# A nanobody against a Patescibacteria thymidylate kinase

The starting design was a nanobody that lay across two helices of thymidylate kinase from the Patescibacteria group, reaching the neighboring strands and loops. None of these binders was made or assayed, so every structure and binding effect is a prediction.

Target: MKNPYRGKFIVIEGIDGAGGETQSTLLFNFFKKEKISVERLTYPDYKEPIGRLIHEFLHKKYEFSPSTQFLLYLTDFLKDKEKIKKWLKEGKIVISDRYFTSTLAYQCLRGFSPEKALKIAKLLELPRPDLIIYLKVSPEISMKRKYKEKRNLDRNEKDKKFLGQLVKLYKETLIKNSVFGKWVIIDGEKPIPIVFEEIKKNL

Starting binder: QVQLQESGGGLVQPGGSLRLSCAASGDLSDIISVGWYRQSPGKQRELVATIFRKGFKVHVYSVKGRFTISRENAKNAWYLQMNSLKPEDTGVYYCHAERSGGGESWGQGTQVTVSS

Modelled complex:
């Protein structure tokens, strides 16, 4: 029997600089202010050991094979698997700023097989999102936003060619084929309040 | 302009049930969400439940498991099924619509009284 009060798992996706942190925070605060049970996750989870190692990789302190990169990101999600399942069973909304869907884009573009990634996620019963919101921005806007936000860009943020390939992979493979869940595209180049209104329209 | 009309309120004993209805008329093309708010005596109006345009439903934690919001698109109607009612659920229940661009519409309210 379907539980009509099961929670909803919402993932916000996009290339670097697409506004995911801002929009996931706005959505979280919107539900919290209205006294709706909500939790927020951010990946990579830089406050935890796996996320700290991912941070060092992104800033070129370490080099890892595509398989090692994939396993690091996957581990970062899996550490929260039971917590996410519990929250959803309790009827909470779970908002994630990035998730396995980023790994399908970034790490698979760097050489890990998307087919293998999806099979492994299925075998490990990684929770699937109910809605994936893609914040669409161009590589040019991505880079402009990131240079204004910080001085020390990571390996992905400063590589315009990689960002262009990433946009193409999101659009033509992940979104077009509804990979790992239901996707909606929202114009992330609009002003912050307009983007947030568009997110709410798609709920 | 959106006009909202509530119905279905009344007096019930604790543990009872009521179903509130909200009928909408006017230009509904810009609605983001429709929901129910309640105002208990001496308190501010608070959210109870809302349903977003594409069907995403939310309920506040104080009513979860007891109240269910639903929509009947063919009638432009929204419902709040209230089960296992408690005295603290007593109040005026308002239908509310949020529109694009920050517009809002409110019904006039329907009284729900839960008393032994």
């Amino acid at each position: 029997m379907k539980n009509p009060y099961r929670g909803k798992f919402i993932v916000i996706e996009g290339i670097d600089g697409a506004g995911g942190e801002t929009q996931s925070t706005l959505l979280f605060n919107f539900f919290k202010k209205e006294k709706i049970s909500v939790e927020r996750l951010t990946y990579p989870d830089y406050k935890e050991p796996i996320g700290r190692l991912i941070h060092e990789f992104l800033h070129k302190k370490y080099e890892f094979s595509p398989s090692t990169q994939f396993l690091l990101y996957l581990t970062d999600f899996l550490k929260d698997k039971e917590k996410i399942k519990k929250w959803l069973k309790e009827g909470k909304i779970v908002i994630s700023d990035r998730y396995f869907t980023s790994t399908l884009a970034y790490q698979c573009l760097r050489g890990f097989s998307p087919e293998k990634a999806l099979k492994i996620a299925k075998l490990l019963e990684l929770p699937r999102p109910d809605l994936i919101i893609y914040l669409k921005v161009s590589p040019e806007i991505s880079m402009k936003r990131k240079y204004k936000e910080k001085r020390n860009l990571d390996r992905n943020e400063k590589d315009k060619k990689f960002l262009g390939q990433l946009v193409k992979l999101y659009k033509e493979t992940l979104i077009k084929n509804s990979v790992f869940g239901k996707w909606v595209i929202i114009d992330g180049e609009k002003p912050i309040p307009i983007v947030f209104e568009e997110i709410k329209k798609n709920l | 302009q959106v006009q909202l009309q509530e119905s279905g309120g009344g007096l019930v004993q604790p543990g009872g049930s009521l179903r509130l209805s909200c009928a909408a008329s006017g230009d509904l093309s810009d609605i983001i969400s429709v929901g129910w708010y309640r105002q208990s005596p001496g308190k501010q109006r608070e959210l109870v439940a809302t349903i977003f345009r594409k069907g995403f439903k939310v309920h506040v934690y104080s009513v979860k498991g007891r109240f269910t919001i639903s929509r009947e698109n063919a009638k432009n109607a929204w419902y709040l099924q209230m089960n296992s009612l408690k005295p603290e659920d007593t109040g005026v229940y308002y239908c509310h619509a949020e529109r694009s661009g920050g517009g809002e519409s409110w019904g006039q309210g329907t009284q729900v009284t839960v008393s032994s």

Numbering is sequential along each chain. The binder's CDR2 sat against a largely nonpolar patch, while CDR1 and CDR3 met the target's charged C-terminal helix. The framework reached the target's Tyr5, Lys35 and Gly91. Each variant was built on and compared with the reference, meaning the best design so far.

## CDR2 and the nonpolar patch

The Phe52 to Gly variant was predicted to lose much of its affinity. This CDR2 ring had rested against the target's Phe30, Phe31, Lys200 and Leu203. Glycine left nothing to cover that surface, a likely reason why no reliable pose emerged.

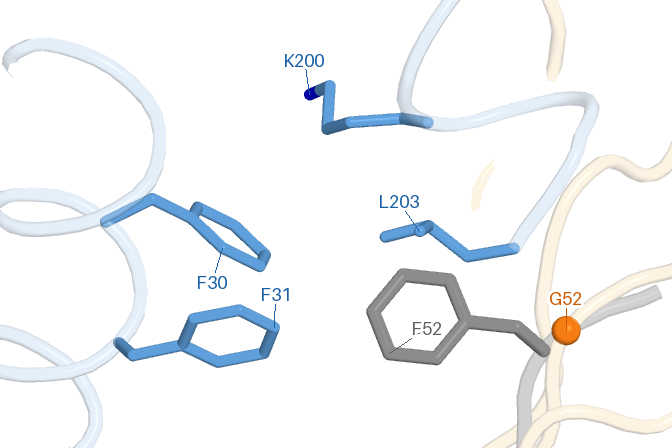
Phe52 to Gly beside the target's Phe30, Phe31, Lys200 and Leu203, with the old side chain gray, the new one orange and target residues blue. The close-ups each come from a single predicted structure, whose polar contacts are dashed; the text goes by what most predictions agree on, which may be fewer bonds.

Phe56 to Glu, also in CDR2, came out far worse than the reference in the predictions. The ring had contacted the target's Lys8, Ile10, Ile93 and Leu203, whereas the variant had no dependable placement. Burying a carboxylate among those aliphatic groups was probably too costly, even near a lysine.

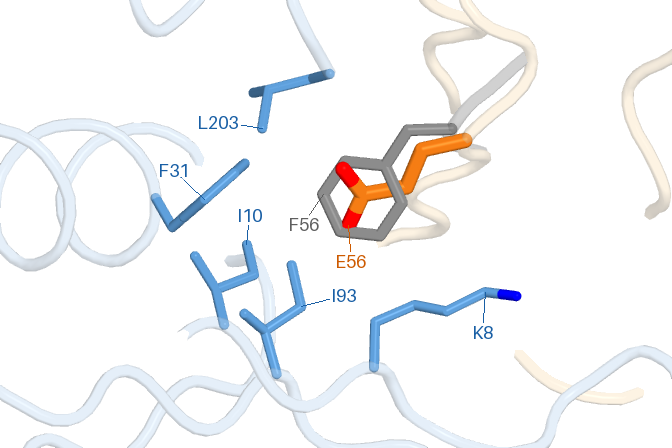
Phe56 to Glu in an overlay with the target's Lys8, Ile10, Phe31, Ile93 and Leu203.

Phe56 to Arg with Ser100 to Ala in CDR3 likely made a much looser binder. The complex could not be modelled with confidence. Arginine brought charge to the nonpolar patch, and alanine could not keep serine's hydrogen bond to the target's Lys201, so either might have contributed.

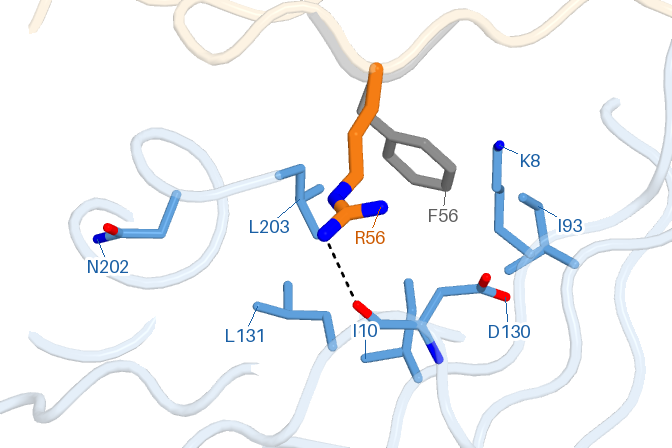
Phe56 to Arg near the target's Lys8, Ile10, Ile93 and Leu203.

With Phe52 to Thr and Arg53 to His, predicted binding went down sharply. No convincing pose remained. Threonine was probably too small to replace the ring, though histidine also displaced an arginine that had lain against the target's Lys201.

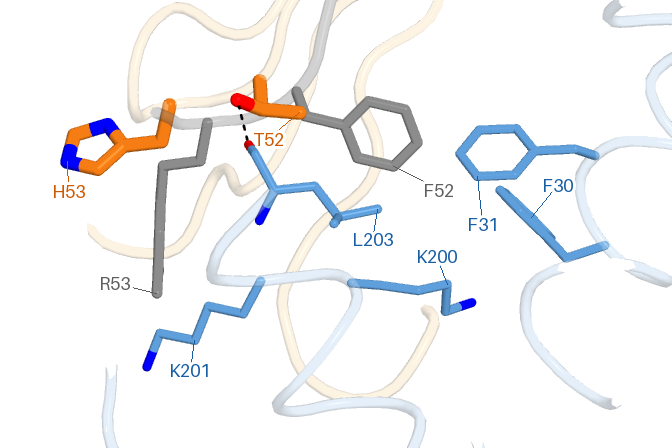
Phe52 to Thr and Arg53 to His with the target's Phe30, Phe31, Lys200, Lys201 and Leu203.

Relative to the reference, Phe56 to Leu with Ser100 to Met gave a better predicted binder. Leu56 kept the contacts with the target's Lys8 and Leu203, gave up Ile10 and Ile93, and added a backbone hydrogen bond to Leu203. Met100 traded serine's hydrogen bond for packing along the target's Glu197 and Lys201, whose carbon stems can accommodate a flexible nonpolar chain.

Elsewhere, the binder's Val58 picked up Ile93 and its Lys54 reached Leu203, while two framework contacts with the target's Tyr5 disappeared. Neither replacement could be credited alone, and both were carried forward.

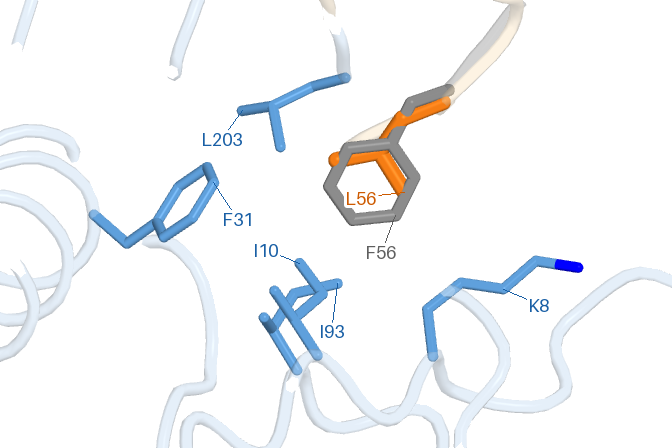
Phe56 to Leu among the target's Lys8, Ile10, Phe31, Ile93 and Leu203.

## The CDR1 edge and the strand-facing side of CDR2

The Asp30 to Ser variant lost predicted affinity. Neither residue at this CDR1 position held a steady target contact. The binder's distant Tyr61 stopped packing against the target's Lys35, but the contacts offered no clear explanation.

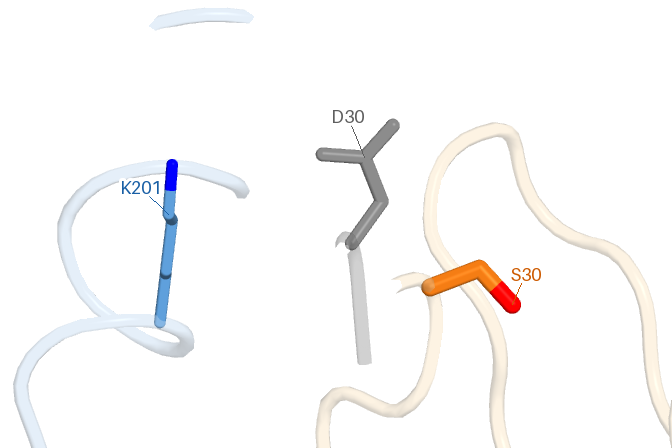
Asp30 to Ser with the target's Lys201.

For Leu56 to Tyr, the computed result was far worse than the reference. Leucine's contacts with the target's Lys8 and Leu203 gave way to an uncertain pose. Phenylalanine had fitted here in the starting design, so the added hydroxyl may have been too bulky or too polar.

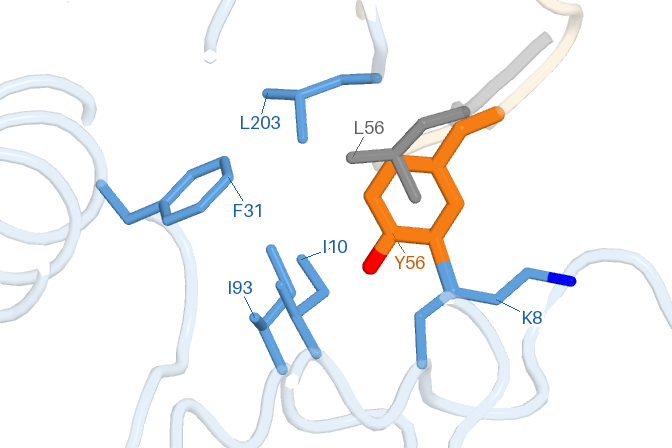
Leu56 to Tyr among the target's Lys8, Ile10, Phe31, Ile93 and Leu203.

Ile31 to Trp in CDR1 likely left the binder neither tighter nor looser. Neither side chain engaged the target consistently, so the larger ring apparently had nothing to bury itself against. Ile31 was kept.

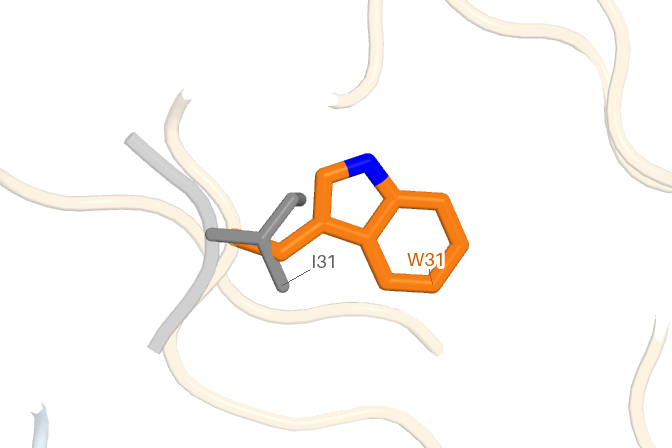
Ile31 to Trp, with no target residue close enough to draw.

When CDR1's Ser29 went to Asn, predicted binding stayed about where it was. Neither polar residue had a lasting partner. The binder's His59, Lys64 and Phe67 gained contacts with the target's Tyr5, to no net benefit, and Ser29 stayed.

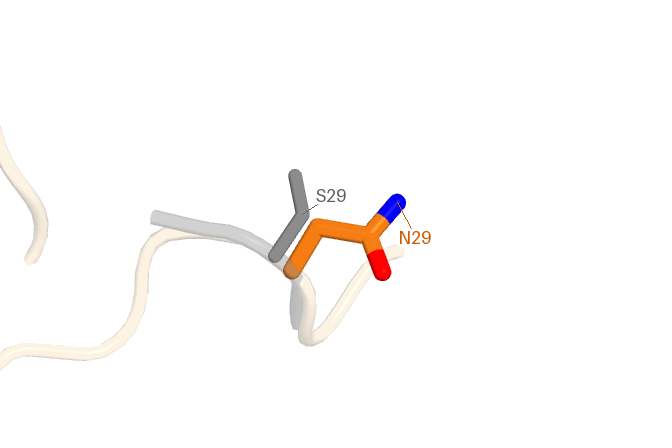
Ser29 to Asn, with no target residue in drawing range.

## The loops around the target's C-terminal helix

Against the reference, Gly102 to Val in CDR3 gave a roughly equivalent binder in the models. Glycine had only grazed the target's Glu197, and valine found no steady contact. The binder's Gly101 lost its backbone hydrogen bond to Glu197, and its Arg53 came close to the like-charged Lys201. The reference was unchanged.

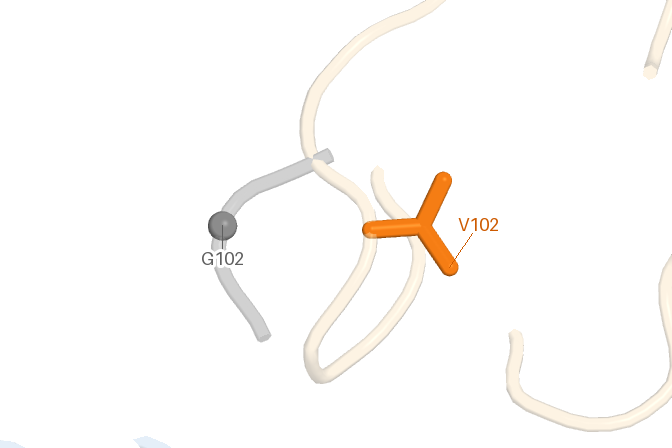
Gly102 to Val in an overlay, with no target residue near enough to show.

The Arg53 to Ser variant gained predicted affinity. Arginine had lain against the target's Lys201, whereas serine hydrogen-bonded to that residue's backbone. Removing a positive charge beside a lysine plausibly helped, although the binder's Lys54 lost its backbone hydrogen bond to the target's Leu203. Ser53 joined the reference.

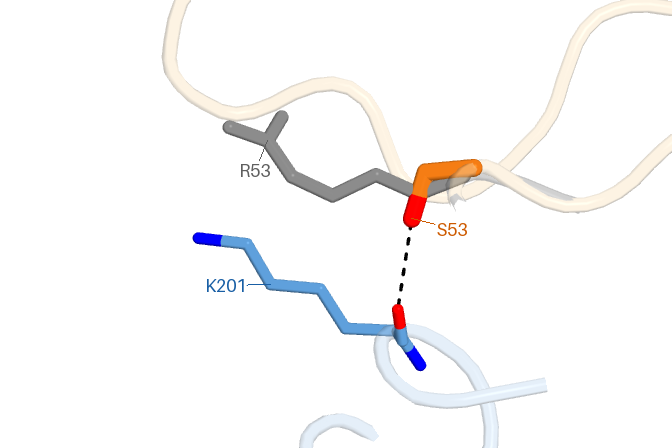
Arg53 to Ser beside the target's Lys201.

Gly55 to Phe was computed to be far worse than the reference. This CDR2 glycine had made a backbone hydrogen bond with the target's Leu203, and the variant had no trustworthy pose. A bulky ring probably crowded that close approach or disfavored a backbone shape that glycine allows.

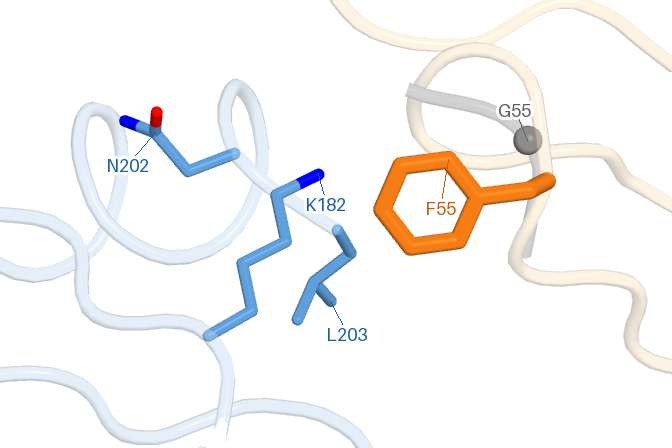
Gly55 to Phe in an overlay with the target's Lys182, Asn202 and Leu203.

Ile32 to Asp in CDR1 likely loosened binding a great deal. Isoleucine had nestled against the target's Glu197, Lys200 and Lys201, but with aspartate the binder could not be placed reliably. Despite their charged tips, those residues seemed to offer mainly a carbon surface here, and Glu197 could also repel a carboxylate.

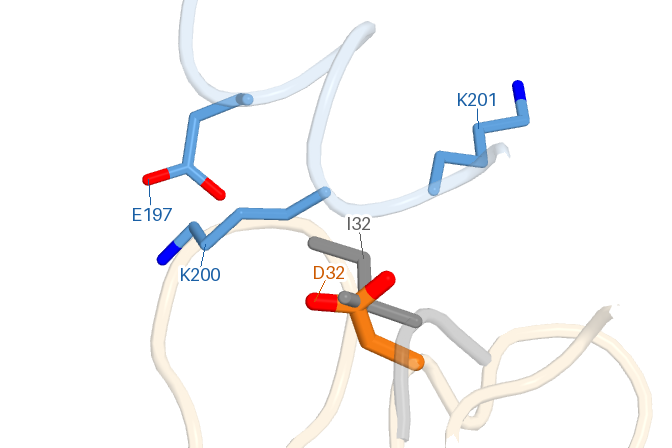
Ile32 to Asp beside the target's Glu197, Lys200 and Lys201.

With Ser29 to Lys and Leu56 to Val, modelled binding went down. Ser29 had brushed the target's Lys201, while Lys29 had no stable contact. Val56 kept leucine's partners, though the binder's Lys64 lost its hydrogen bond to the backbone of the target's Gly91. Charge repulsion at 29 and poorer filling at 56 were both possible, but could not be separated.

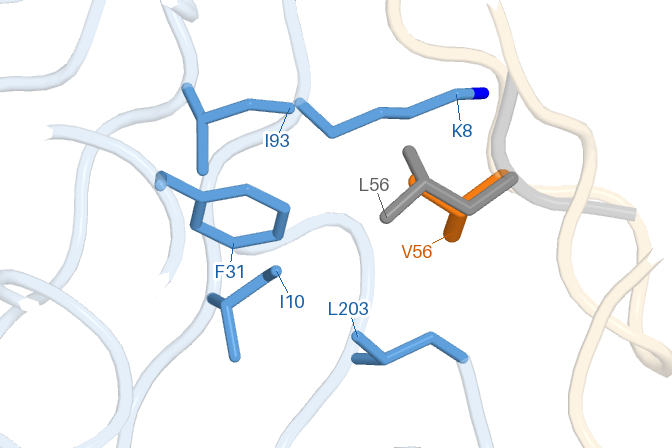
Leu56 to Val among the target's Lys8, Ile10, Phe31, Ile93 and Leu203.

Compared with the reference, Ser53 to Asp with Lys54 to Ser made a far poorer predicted binder. The old residues had contacted the target's Lys201, Asn202 and Leu203. In a different pose, Asp53 formed a salt bridge with the target's Lys161, Ser54 met Leu109, and both hydrogen-bonded to Gln165 through their backbones. These new contacts apparently did not make up for the original ones.

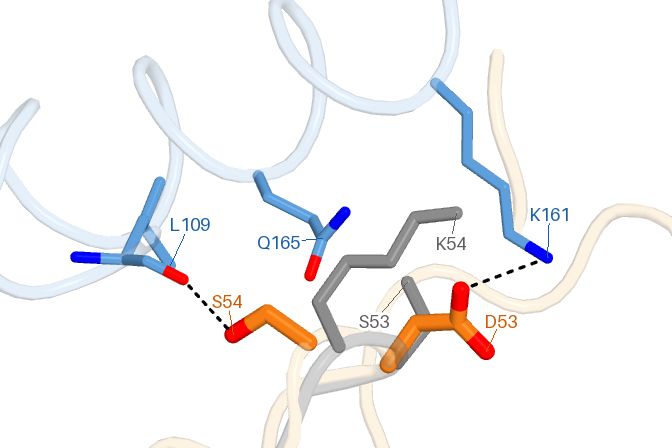
Ser53 to Asp and Lys54 to Ser in an overlay with the target's Leu109, Lys161 and Gln165.

The Gly103 to Arg variant gained affinity in the predictions. Neither residue at this CDR3 position touched the target steadily. The binder's Ser29 gained a backbone hydrogen bond to the target's Lys201, while Asp30 lost a salt bridge to that lysine and Met100 lost contact with the target's Glu198. These shifts did not clearly explain the result. Arg103 was carried forward.

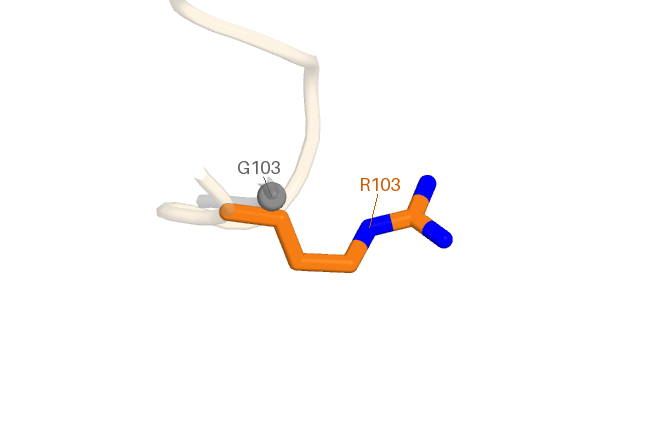
Gly103 to Arg, with no target residue close enough to draw.

Lys54 to Gly in CDR2 was computed to be better than the reference. Lysine had leaned on the target's Asn202 and Leu203, whereas glycine made a backbone hydrogen bond with Lys201. Its flexibility may have let the loop settle around the helix end. The binder's Lys64 regained contact with the target's Tyr5, while Ser53 lost its hydrogen bond to Lys201 and Met100 its packing there. Gly54 was kept.

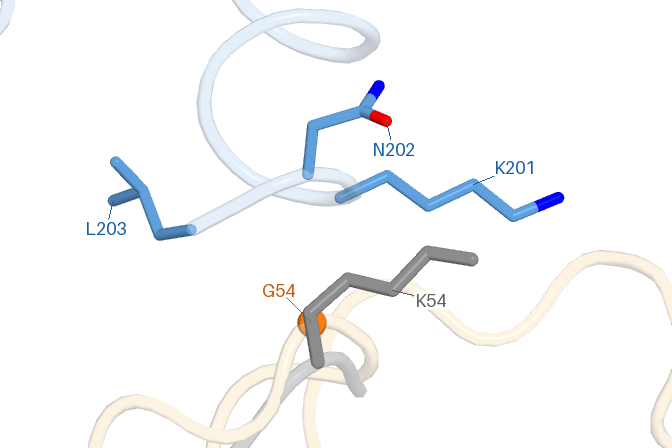
Lys54 to Gly with the target's Lys201, Asn202 and Leu203.

## The whole interface

The best design combined Arg53 to Ser, Lys54 to Gly, Phe56 to Leu, Ser100 to Met and Gly103 to Arg. It was predicted to bind far better than the start, with a confidently modelled interface.

Final binder: QVQLQESGGGLVQPGGSLRLSCAASGDLSDIISVGWYRQSPGKQRELVATIFSGGLKVHVYSVKGRFTISRENAKNAWYLQMNSLKPEDTGVYYCHAERMGGRESWGQGTQVTVSS

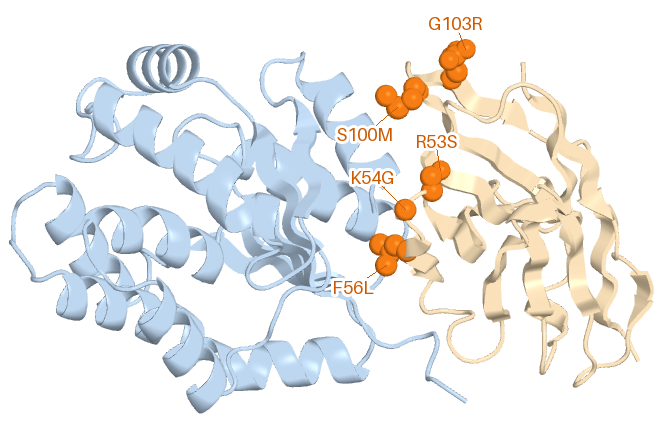
The final complex, with the target pale blue, the binder pale orange and side chains that differ from the start as orange spheres.

The predictions favored three nonpolar anchors on the binder: Phe52 against the target's Phe30 and Phe31, Ile32 along the stems of Glu197, Lys200 and Lys201, and Leu56 beside Lys8, Ile93 and Leu203. Leu56 arrived together with Met100, so their separate contributions remained unknown.

Between Phe52 and Leu56, the models preferred the small residues Ser53, Gly54 and Gly55, with the glycines bonding backbone to backbone with the target's Lys201 and Leu203. Arg103 was favored without an evident contact. The binder's Glu98 salt bridge to Lys200 and its framework contacts around the target's Tyr5, Lys35 and Gly91 appeared in the final model, but were never probed directly.

The predictions argued against shrinking binder position 52, putting charge or tyrosine at 56, adding bulk at 55, or placing an acid at 32. They also disfavored serine at 30 and the pairing of Asp53 with Ser54, while the single replacements at 29, 31 and 102 made little difference.